# Recognition of an actinomycete nitroreductase domain by a minibinder

The target was a nitroreductase domain-containing protein from Actinomycetes, possibly represented here by a single domain. Its binding site combined glycine-rich stretches and hydrophobic side chains with several charged residues.

Target sequence: MTSSPLEKPAHTNADLHPLVAGRWSPRIFDSSYELTDSQAMSLGEAFRWSPSSSNQQPWHVVILRSGTSLFDEISESGLGGFNQAWAPKSSAYAVLLADQLFEGKPRNQAATFFDVGLAASQLVTQTEAMGLRAHYMGGINPEAIAQTVGAKNQDVICIIAIGKQGTLENQSAELVEREQLERTRKEPGEVYSIDSKAN

Starting 83-residue minibinder: SADVEDMSVEEMLERAQEMMAELLARSKKGPEGEPTPEERERLQELAEAMQRKLDESGDDPELALQARRIAMKILFYLAGSWQ

Predicted complex (target, then binder):
Amino acid sequence: MTSSPLEKPAHTNADLHPLVAGRWSPRIFDSSYELTDSQAMSLGEAFRWSPSSSNQQPWHVVILRSGTSLFDEISESGLGGFNQAWAPKSSAYAVLLADQLFEGKPRNQAATFFDVGLAASQLVTQTEAMGLRAHYMGGINPEAIAQTVGAKNQDVICIIAIGKQGTLENQSAELVEREQLERTRKEPGEVYSIDSKAN
Amino acid sequence: SADVEDMSVEEMLERAQEMMAELLARSKKGPEGEPTPEERERLQELAEAMQRKLDESGDDPELALQARRIAMKILFYLAGSWQ
């Protein structure tokens, strides 16, 4: 056996749940891993059971698995060049859609995107719980994706690539270098306050 | 190049749409089609200036929605992916 997948646990003295501490965004996936029907359903259910303002649920996720026509179409025409170089080796895309209308009237986009973000984060947490990895992509062609997935009165926010993390072997030097970058965060006091003002 | 702060929101929207269309047409070339550092800076400036003018004016709601959508698409595209 060669090497195991790279791990990047959070640098912290706080007590974090392993799913929180261990989550990171790899680009190297095992292209042979197939997401099962049960796994795909669980991702959709984690998304569906997320909270939303007034329980309005202004969202839809389209989960597309590798080897299907819609996955291939996004891989070929929906991704920016940097993301096209790696994301097609994942096992699935989760396409995040935000509803534009409520009862025929425009929604507040910022409030709607917040709700979809809550649901996306639950889906990613479920991904981690299944021993898989997720990586959000904003470098995409939203109009092409909307056409591919049949979005109507919905914004395409981003795509999440989902899969089993691969090893560094037989990967381009550029991809290996990017994969090995250290995870960094701002200092704690720049990000959170406990029993004190934010500034 | 024109200073983005001298542009109307309508002019910024049109220019942003043109630049994004050109960029997306190039993206099929893989990494070579990605924006240059100069193009990234220009797109960033357009997205941020458009947002500032919308926050100040409170004008046409339909124009505001279109401008917010394109600005978000630009900023998400430039981010590439989230870590």

All structures and outcomes were computed from models of the interface, not measured. Each candidate was compared with the parent sequence, the best design up to that point, and its edits were kept only where stated.

## The third helix and the target's glycine loop

The first candidate combined p.Tyr77Phe and p.Trp82Phe. Binder Tyr77 had rested on target Gly80, Gly139 and Ile140, while Trp82, in the binder's tail, covered target Tyr136, Met137, Gly138 and Cys158. Predicted affinity was far lower. No reliable pose emerged, so the loss could not be traced to either edit.

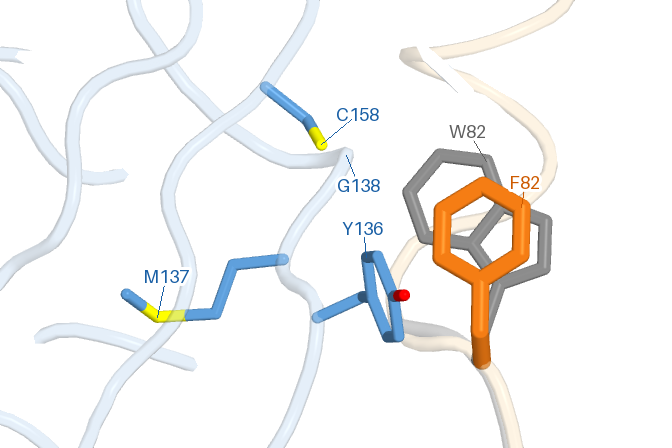
The p.Trp82Phe edit, with the old side chain gray, the new one orange, and target Tyr136, Met137, Gly138 and Cys158 blue. Throughout, dashed lines are the polar contacts of just the one model drawn; some don't hold up in repeat predictions, and the text doesn't count them.

Next, p.Arg68Tyr and p.Phe76Ala replaced an arginine that grazed target Gln109 and a ring lying against target Gly138 and Ile157. The modelled interaction became much weaker, and the binder's placement was uncertain. Loss of nonpolar bulk at position 76 was a plausible cause.

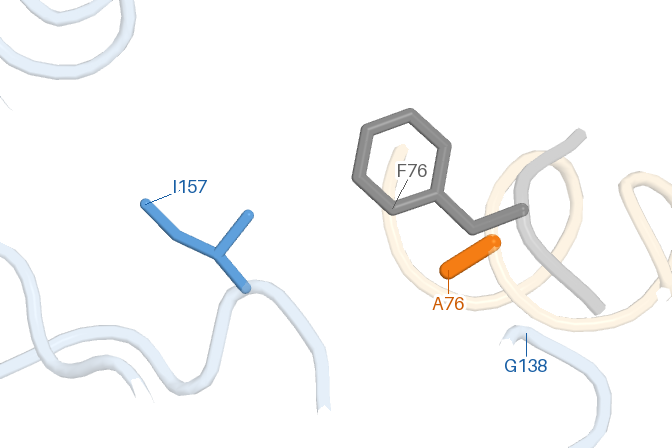
The p.Phe76Ala edit beside target Gly138 and Ile157.

The edit p.Arg69Met came with p.Tyr77His. Binder Arg69 had touched target Gln100 and formed a salt bridge with Asp155, while Tyr77 lay on the target's Gly138–Ile140 loop. The pair was predicted to be strongly deleterious and gave no dependable pose. Either the missing charge or the smaller, more polar ring could have contributed.

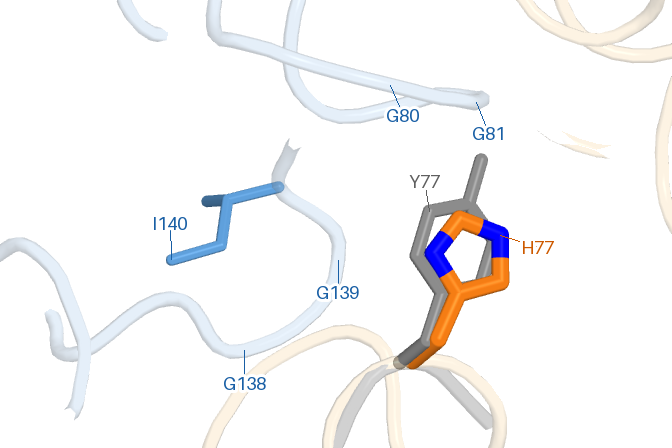
The p.Tyr77His edit with target Gly80, Gly81 and Gly138–Ile140.

Another candidate carried p.Ser27Gly, at the fringe of target Leu79–Gly81, and p.Met72Glu, where methionine had met target Phe113. Predicted affinity fell. Binder Gly27 and Glu72 hydrogen-bonded to target Gly81 and Gln109, respectively, but the Phe113 contact and others disappeared. A carboxylate was probably a poor partner for that aromatic surface.

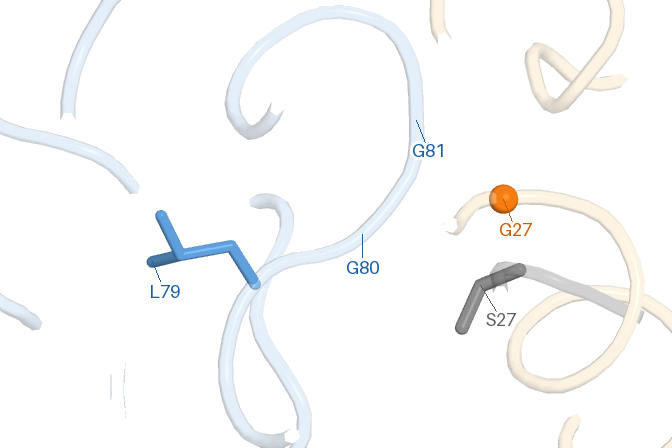
The p.Ser27Gly edit near target Leu79, Gly80 and Gly81.

## The junction of helix and tail

The edits p.Lys28Arg, p.Gly80Ala and p.Ser81Asp were made together. Binder Lys28 had brushed target Gln84, the backbone of binder Gly80 had bonded to target Asn83, Gly138 and Gly139, and Ser81 had hydrogen-bonded to target Arg27 and His135. The modelled interaction weakened sharply. With no trustworthy pose, disruption of this polar network remained only a possible explanation.

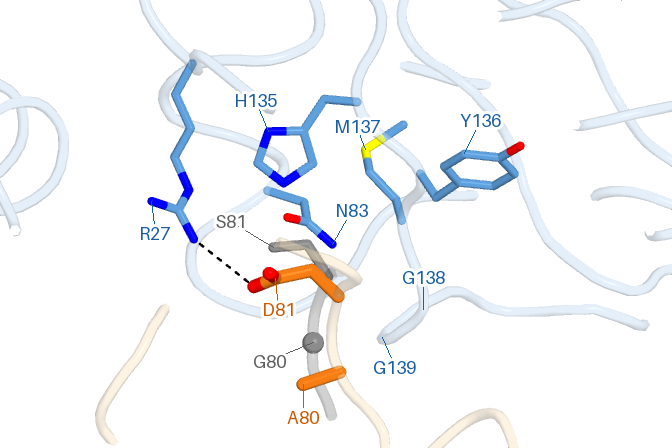
The p.Ser81Asp and p.Gly80Ala edits among target Arg27, Asn83 and His135–Gly139.

In the next candidate, p.Met72Phe changed the partner of target Phe113, and p.Gly80Asn added a side chain where only backbone had engaged the target. Predicted affinity was higher, and both edits entered the parent sequence. Binder Phe72 contacted target Phe113 and Asp155. Asn80 kept the backbone bonds, leaned on target Phe82 and added a hydrogen bond to target Asn83. Aromatic packing and a well-placed amide may both have helped.

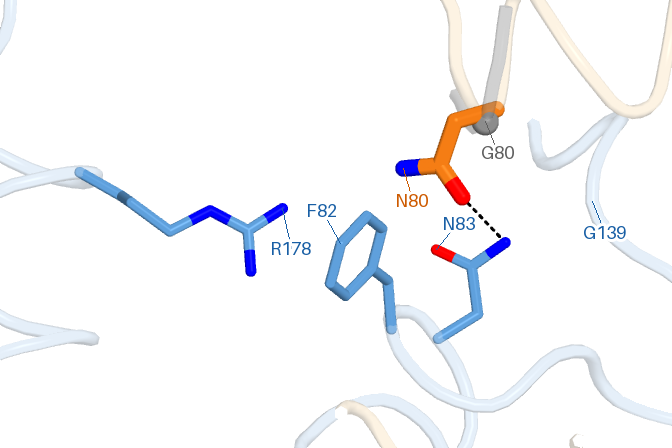
The p.Gly80Asn edit with target Phe82, Asn83, Gly139 and Arg178.

The pair p.Phe76His and p.Gln83His altered the ring against target Ile157 and a terminal residue only loosely touching target Arg23, Ser25, Arg27 and Arg185. It was predicted to be deleterious. The backbone of binder His83 bonded to target Arg185, but His76 scarcely reached the target, suggesting that a polar ring could not sustain the hydrophobic contact.

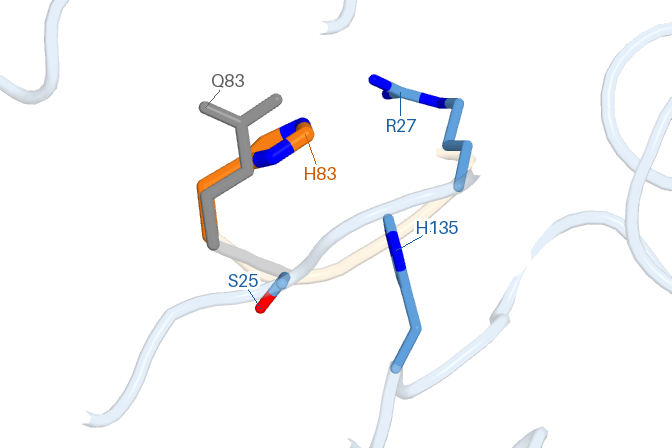
The p.Gln83His edit near target Ser25, Arg27 and His135.

With p.Phe76Leu and p.Tyr77Lys, the rings facing target Ile157 and the glycine loop were both replaced. Predicted affinity dropped steeply, and no credible pose was found. A flexible, charged lysine was probably ill suited to covering the loop, although leucine may have shared the blame.

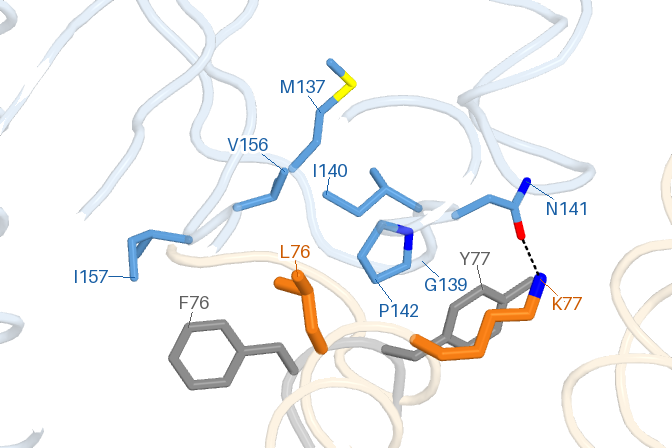
The p.Phe76Leu and p.Tyr77Lys edits with target Gly139–Pro142 and Ile157.

The same rings were changed by p.Phe76Met and p.Tyr77Phe, alongside p.Arg68Ser at the edge of target Gln109. The modelled interaction became weaker. Binder Ser68 hydrogen-bonded to Gln109 and Met76 retained target Ile157, but Phe77 no longer covered target Gly80 or Ile140. That reduced coverage may have outweighed the new bond.

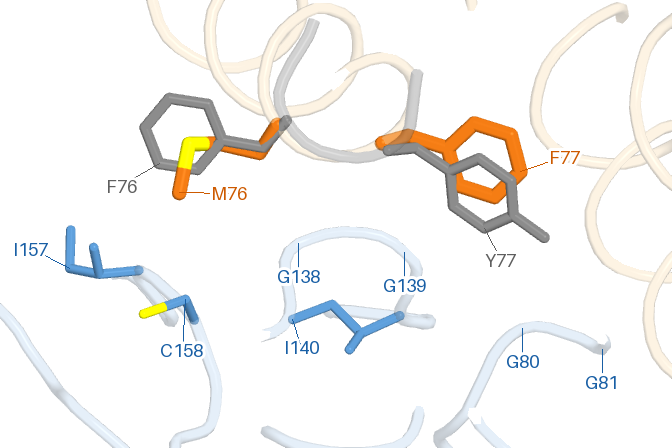
The p.Tyr77Phe and p.Phe76Met edits with target Gly80, Gly138–Ile140 and Ile157.

Another candidate joined p.Lys28Met, near target Gln84, and p.Tyr77Phe, on the glycine loop, to p.Asn80Gly, which removed the side chain engaging target Phe82 and Asn83. Predicted affinity was lower. Binder Met28 reached target Leu79 and Asn141, but Phe77 held only target Gly139. Together with the missing amide, this likely explained the decline.

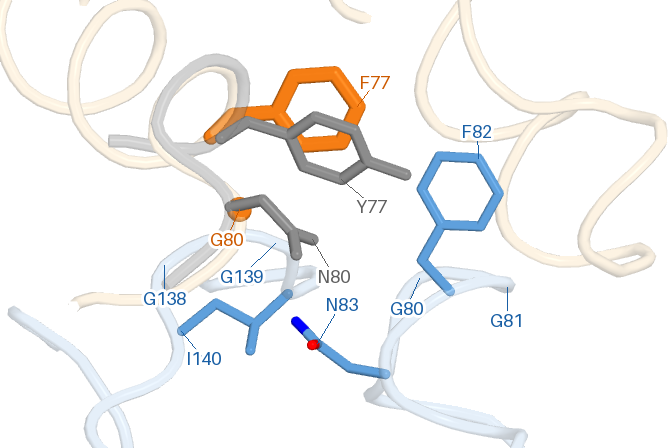
The p.Asn80Gly and p.Tyr77Phe edits beside target Gly80–Asn83 and Gly138–Ile140.

## The C-terminus and the adjoining helix

At the tail, p.Trp82Leu replaced the indole spread over target Tyr136–Gly138, and p.Gln83Glu changed the residue loosely bordering the target's arginines. The edits were predicted to be beneficial and were carried forward. Binder Leu82 kept the packing and backbone bond with target Tyr136, while Glu83 settled against target Ser25 and His135 and formed a salt bridge with Arg27. Charge complementarity plausibly made up for the smaller hydrophobic side chain.

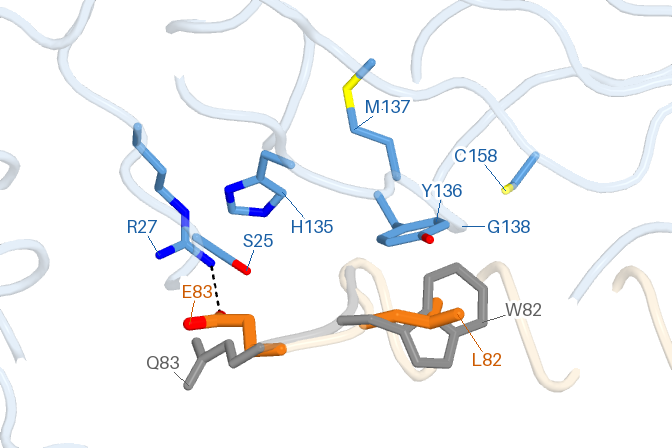
The p.Trp82Leu and p.Gln83Glu edits with target Ser25, Arg27 and His135–Gly138.

Then came p.Ser27Gln, where serine had skimmed target Leu79–Gly81, and p.Tyr77Arg, where tyrosine had covered the glycine loop. The modelled interaction was far weaker, and the binder could not be placed reliably. As with lysine, a positive charge at position 77 may have been unsuitable.

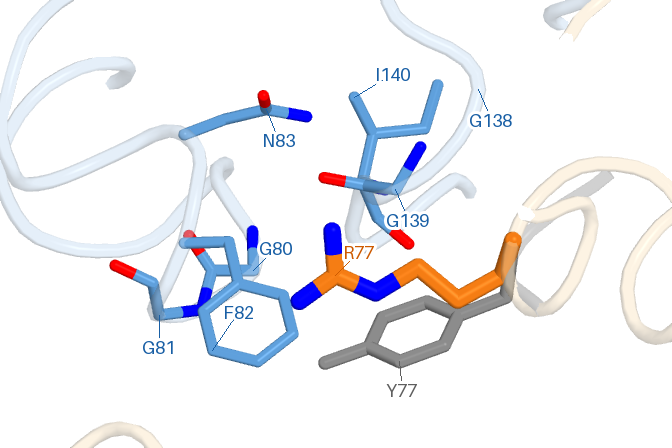
The p.Tyr77Arg edit laid onto the earlier design's pose, with target Gly80–Asn83 and Gly138–Ile140.

The following candidate combined p.Leu65Glu, p.Phe76Met and p.Tyr77Phe. Binder Leu65 had made no consistent contact, Phe76 by now lay on target Gly138 and Cys158, and Tyr77 still covered the loop. Predicted affinity rose, making this the parent sequence. Glu65 only grazed target Gln109, Met76 rested on Gly138, and Phe77 preserved the tyrosine's contacts. Binder Glu34 gained a hydrogen bond to the backbone of target Phe82. The hydroxyl thus appeared dispensable here. Since the same edits at 76 and 77 had accompanied a loss earlier, their effect probably depended on the surrounding sequence.

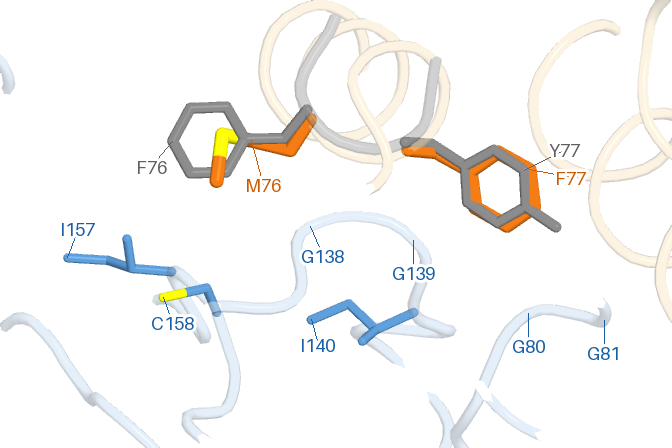
The p.Tyr77Phe and p.Phe76Met edits beside target Gly80, Gly138–Ile140 and Cys158.

## The flanking charges and loops

The edits p.Arg69His and p.Phe77Asn replaced the salt-bridge partner of target Asp155 and the ring on the glycine loop. The modelled interaction weakened. Binder His69 hydrogen-bonded to target Gln109 and Asp155, and Asn77 to the backbone of target Ile140. These bonds apparently did not repay the lost ion pair and aromatic packing.

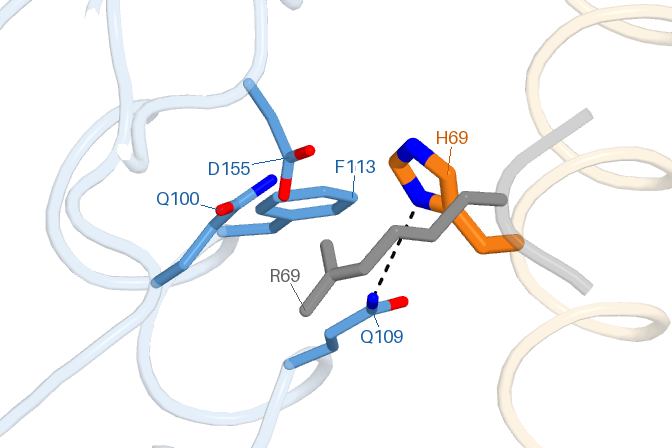
The p.Arg69His edit with target Gln100, Gln109, Phe113 and Asp155.

The edit p.Arg69His, opposite target Asp155, was also paired with p.Pro31Tyr, whose proline had sat on target Gly81 and Phe82. This combination was predicted to be highly deleterious. Binder Tyr31 met target Glu174 and Arg178 instead, and binder Glu34 traded its bonds to the target backbone for a salt bridge with Arg178. A shifted binder loop probably compounded the loss of the Asp155 salt bridge.

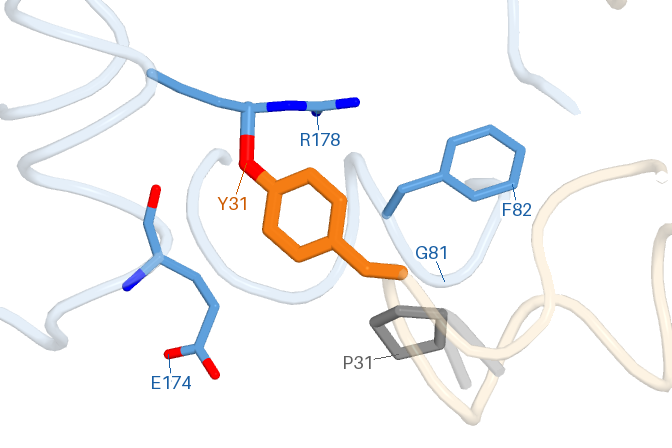
The p.Pro31Tyr edit with target Gly81, Phe82, Glu174 and Arg178.

Another candidate carried p.Lys73Met and p.Glu83Asp. Binder Lys73 had touched target Pro142, while Glu83 lay on target Ser25 and His135 and paired with Arg27 and Arg178. Predicted affinity was much lower. Met73 kept the proline contact, but Asp83 switched to target Arg23 and Arg183 and left His135, and binder Glu34 again lost its bonds to the target backbone. The shorter acid may have drawn the tail out of position, though its effect was not isolated.

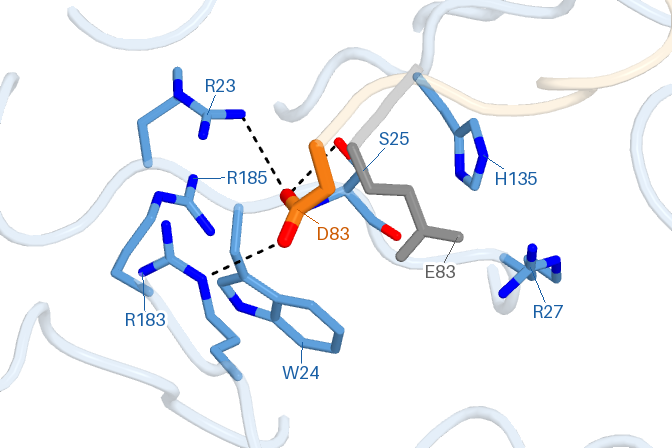
The p.Glu83Asp edit among target Arg23, Ser25, Arg27, His135 and Arg183.

The pair p.Asn80Gln and p.Leu82Phe enlarged the binder residues engaging target Asn83 and Tyr136, respectively. The modelled interaction became far weaker. Gln80 lost the side-chain bond to Asn83 and the backbone bond to target Gly139. Binder Phe82 reached target Met137, but Glu83 stopped packing against target Ser25 and His135. The extra bulk likely disturbed the fit of the tail.

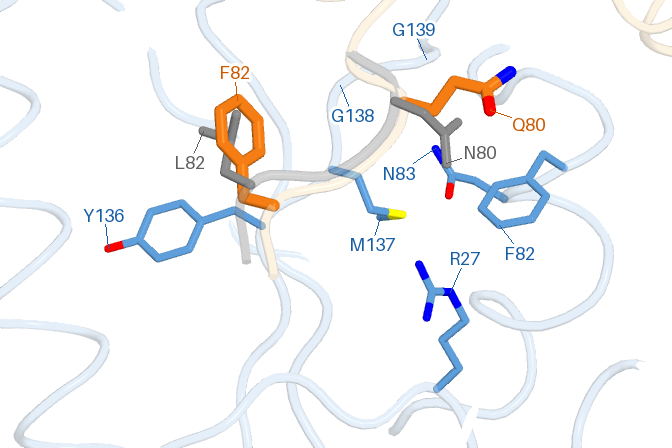
The p.Asn80Gln and p.Leu82Phe edits with target Phe82, Asn83 and Tyr136–Gly139.

## The interface as a whole

The best design carried p.Leu65Glu, p.Met72Phe, p.Phe76Met, p.Tyr77Phe, p.Gly80Asn, p.Trp82Leu and p.Gln83Glu. Its interface was modelled with confidence, and its predicted affinity was far higher than that of the starting design.

Final sequence: SADVEDMSVEEMLERAQEMMAELLARSKKGPEGEPTPEERERLQELAEAMQRKLDESGDDPELAEQARRIAFKILMFLANSLE

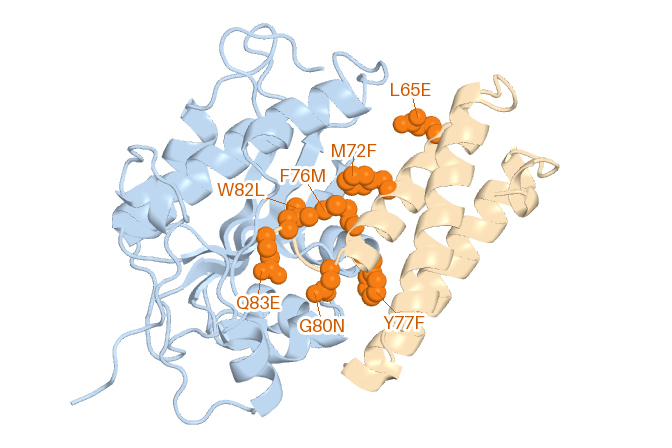
The final complex, with the target pale blue, the binder pale orange and side chains differing from the start as orange spheres.

The predictions favored a nonpolar face on the binder's third helix: Phe72 against target Phe113 and Ile157, methionine or phenylalanine at 76, and phenylalanine or tyrosine at 77 over the glycine loop. In the tail, they favored Asn80 bonded to target Asn83, Ser81 beside target Arg27 and His135, Leu82 along target Tyr136, and Glu83 reaching target Arg27 and Arg178. On the flanks, the preferred designs kept Arg69 paired with target Asp155, and Pro31 and Glu34 on target Gly81 and Phe82.

Candidates were disfavored when they lost Arg69 or Pro31, or placed glutamate at 72, alanine, histidine or leucine at 76, or a charged or small polar residue at 77. So were those with alanine or glutamine at 80, aspartate at 81 or 83, or phenylalanine at 82. Because every candidate carried several edits, these predicted preferences applied to combinations more securely than to any single side chain.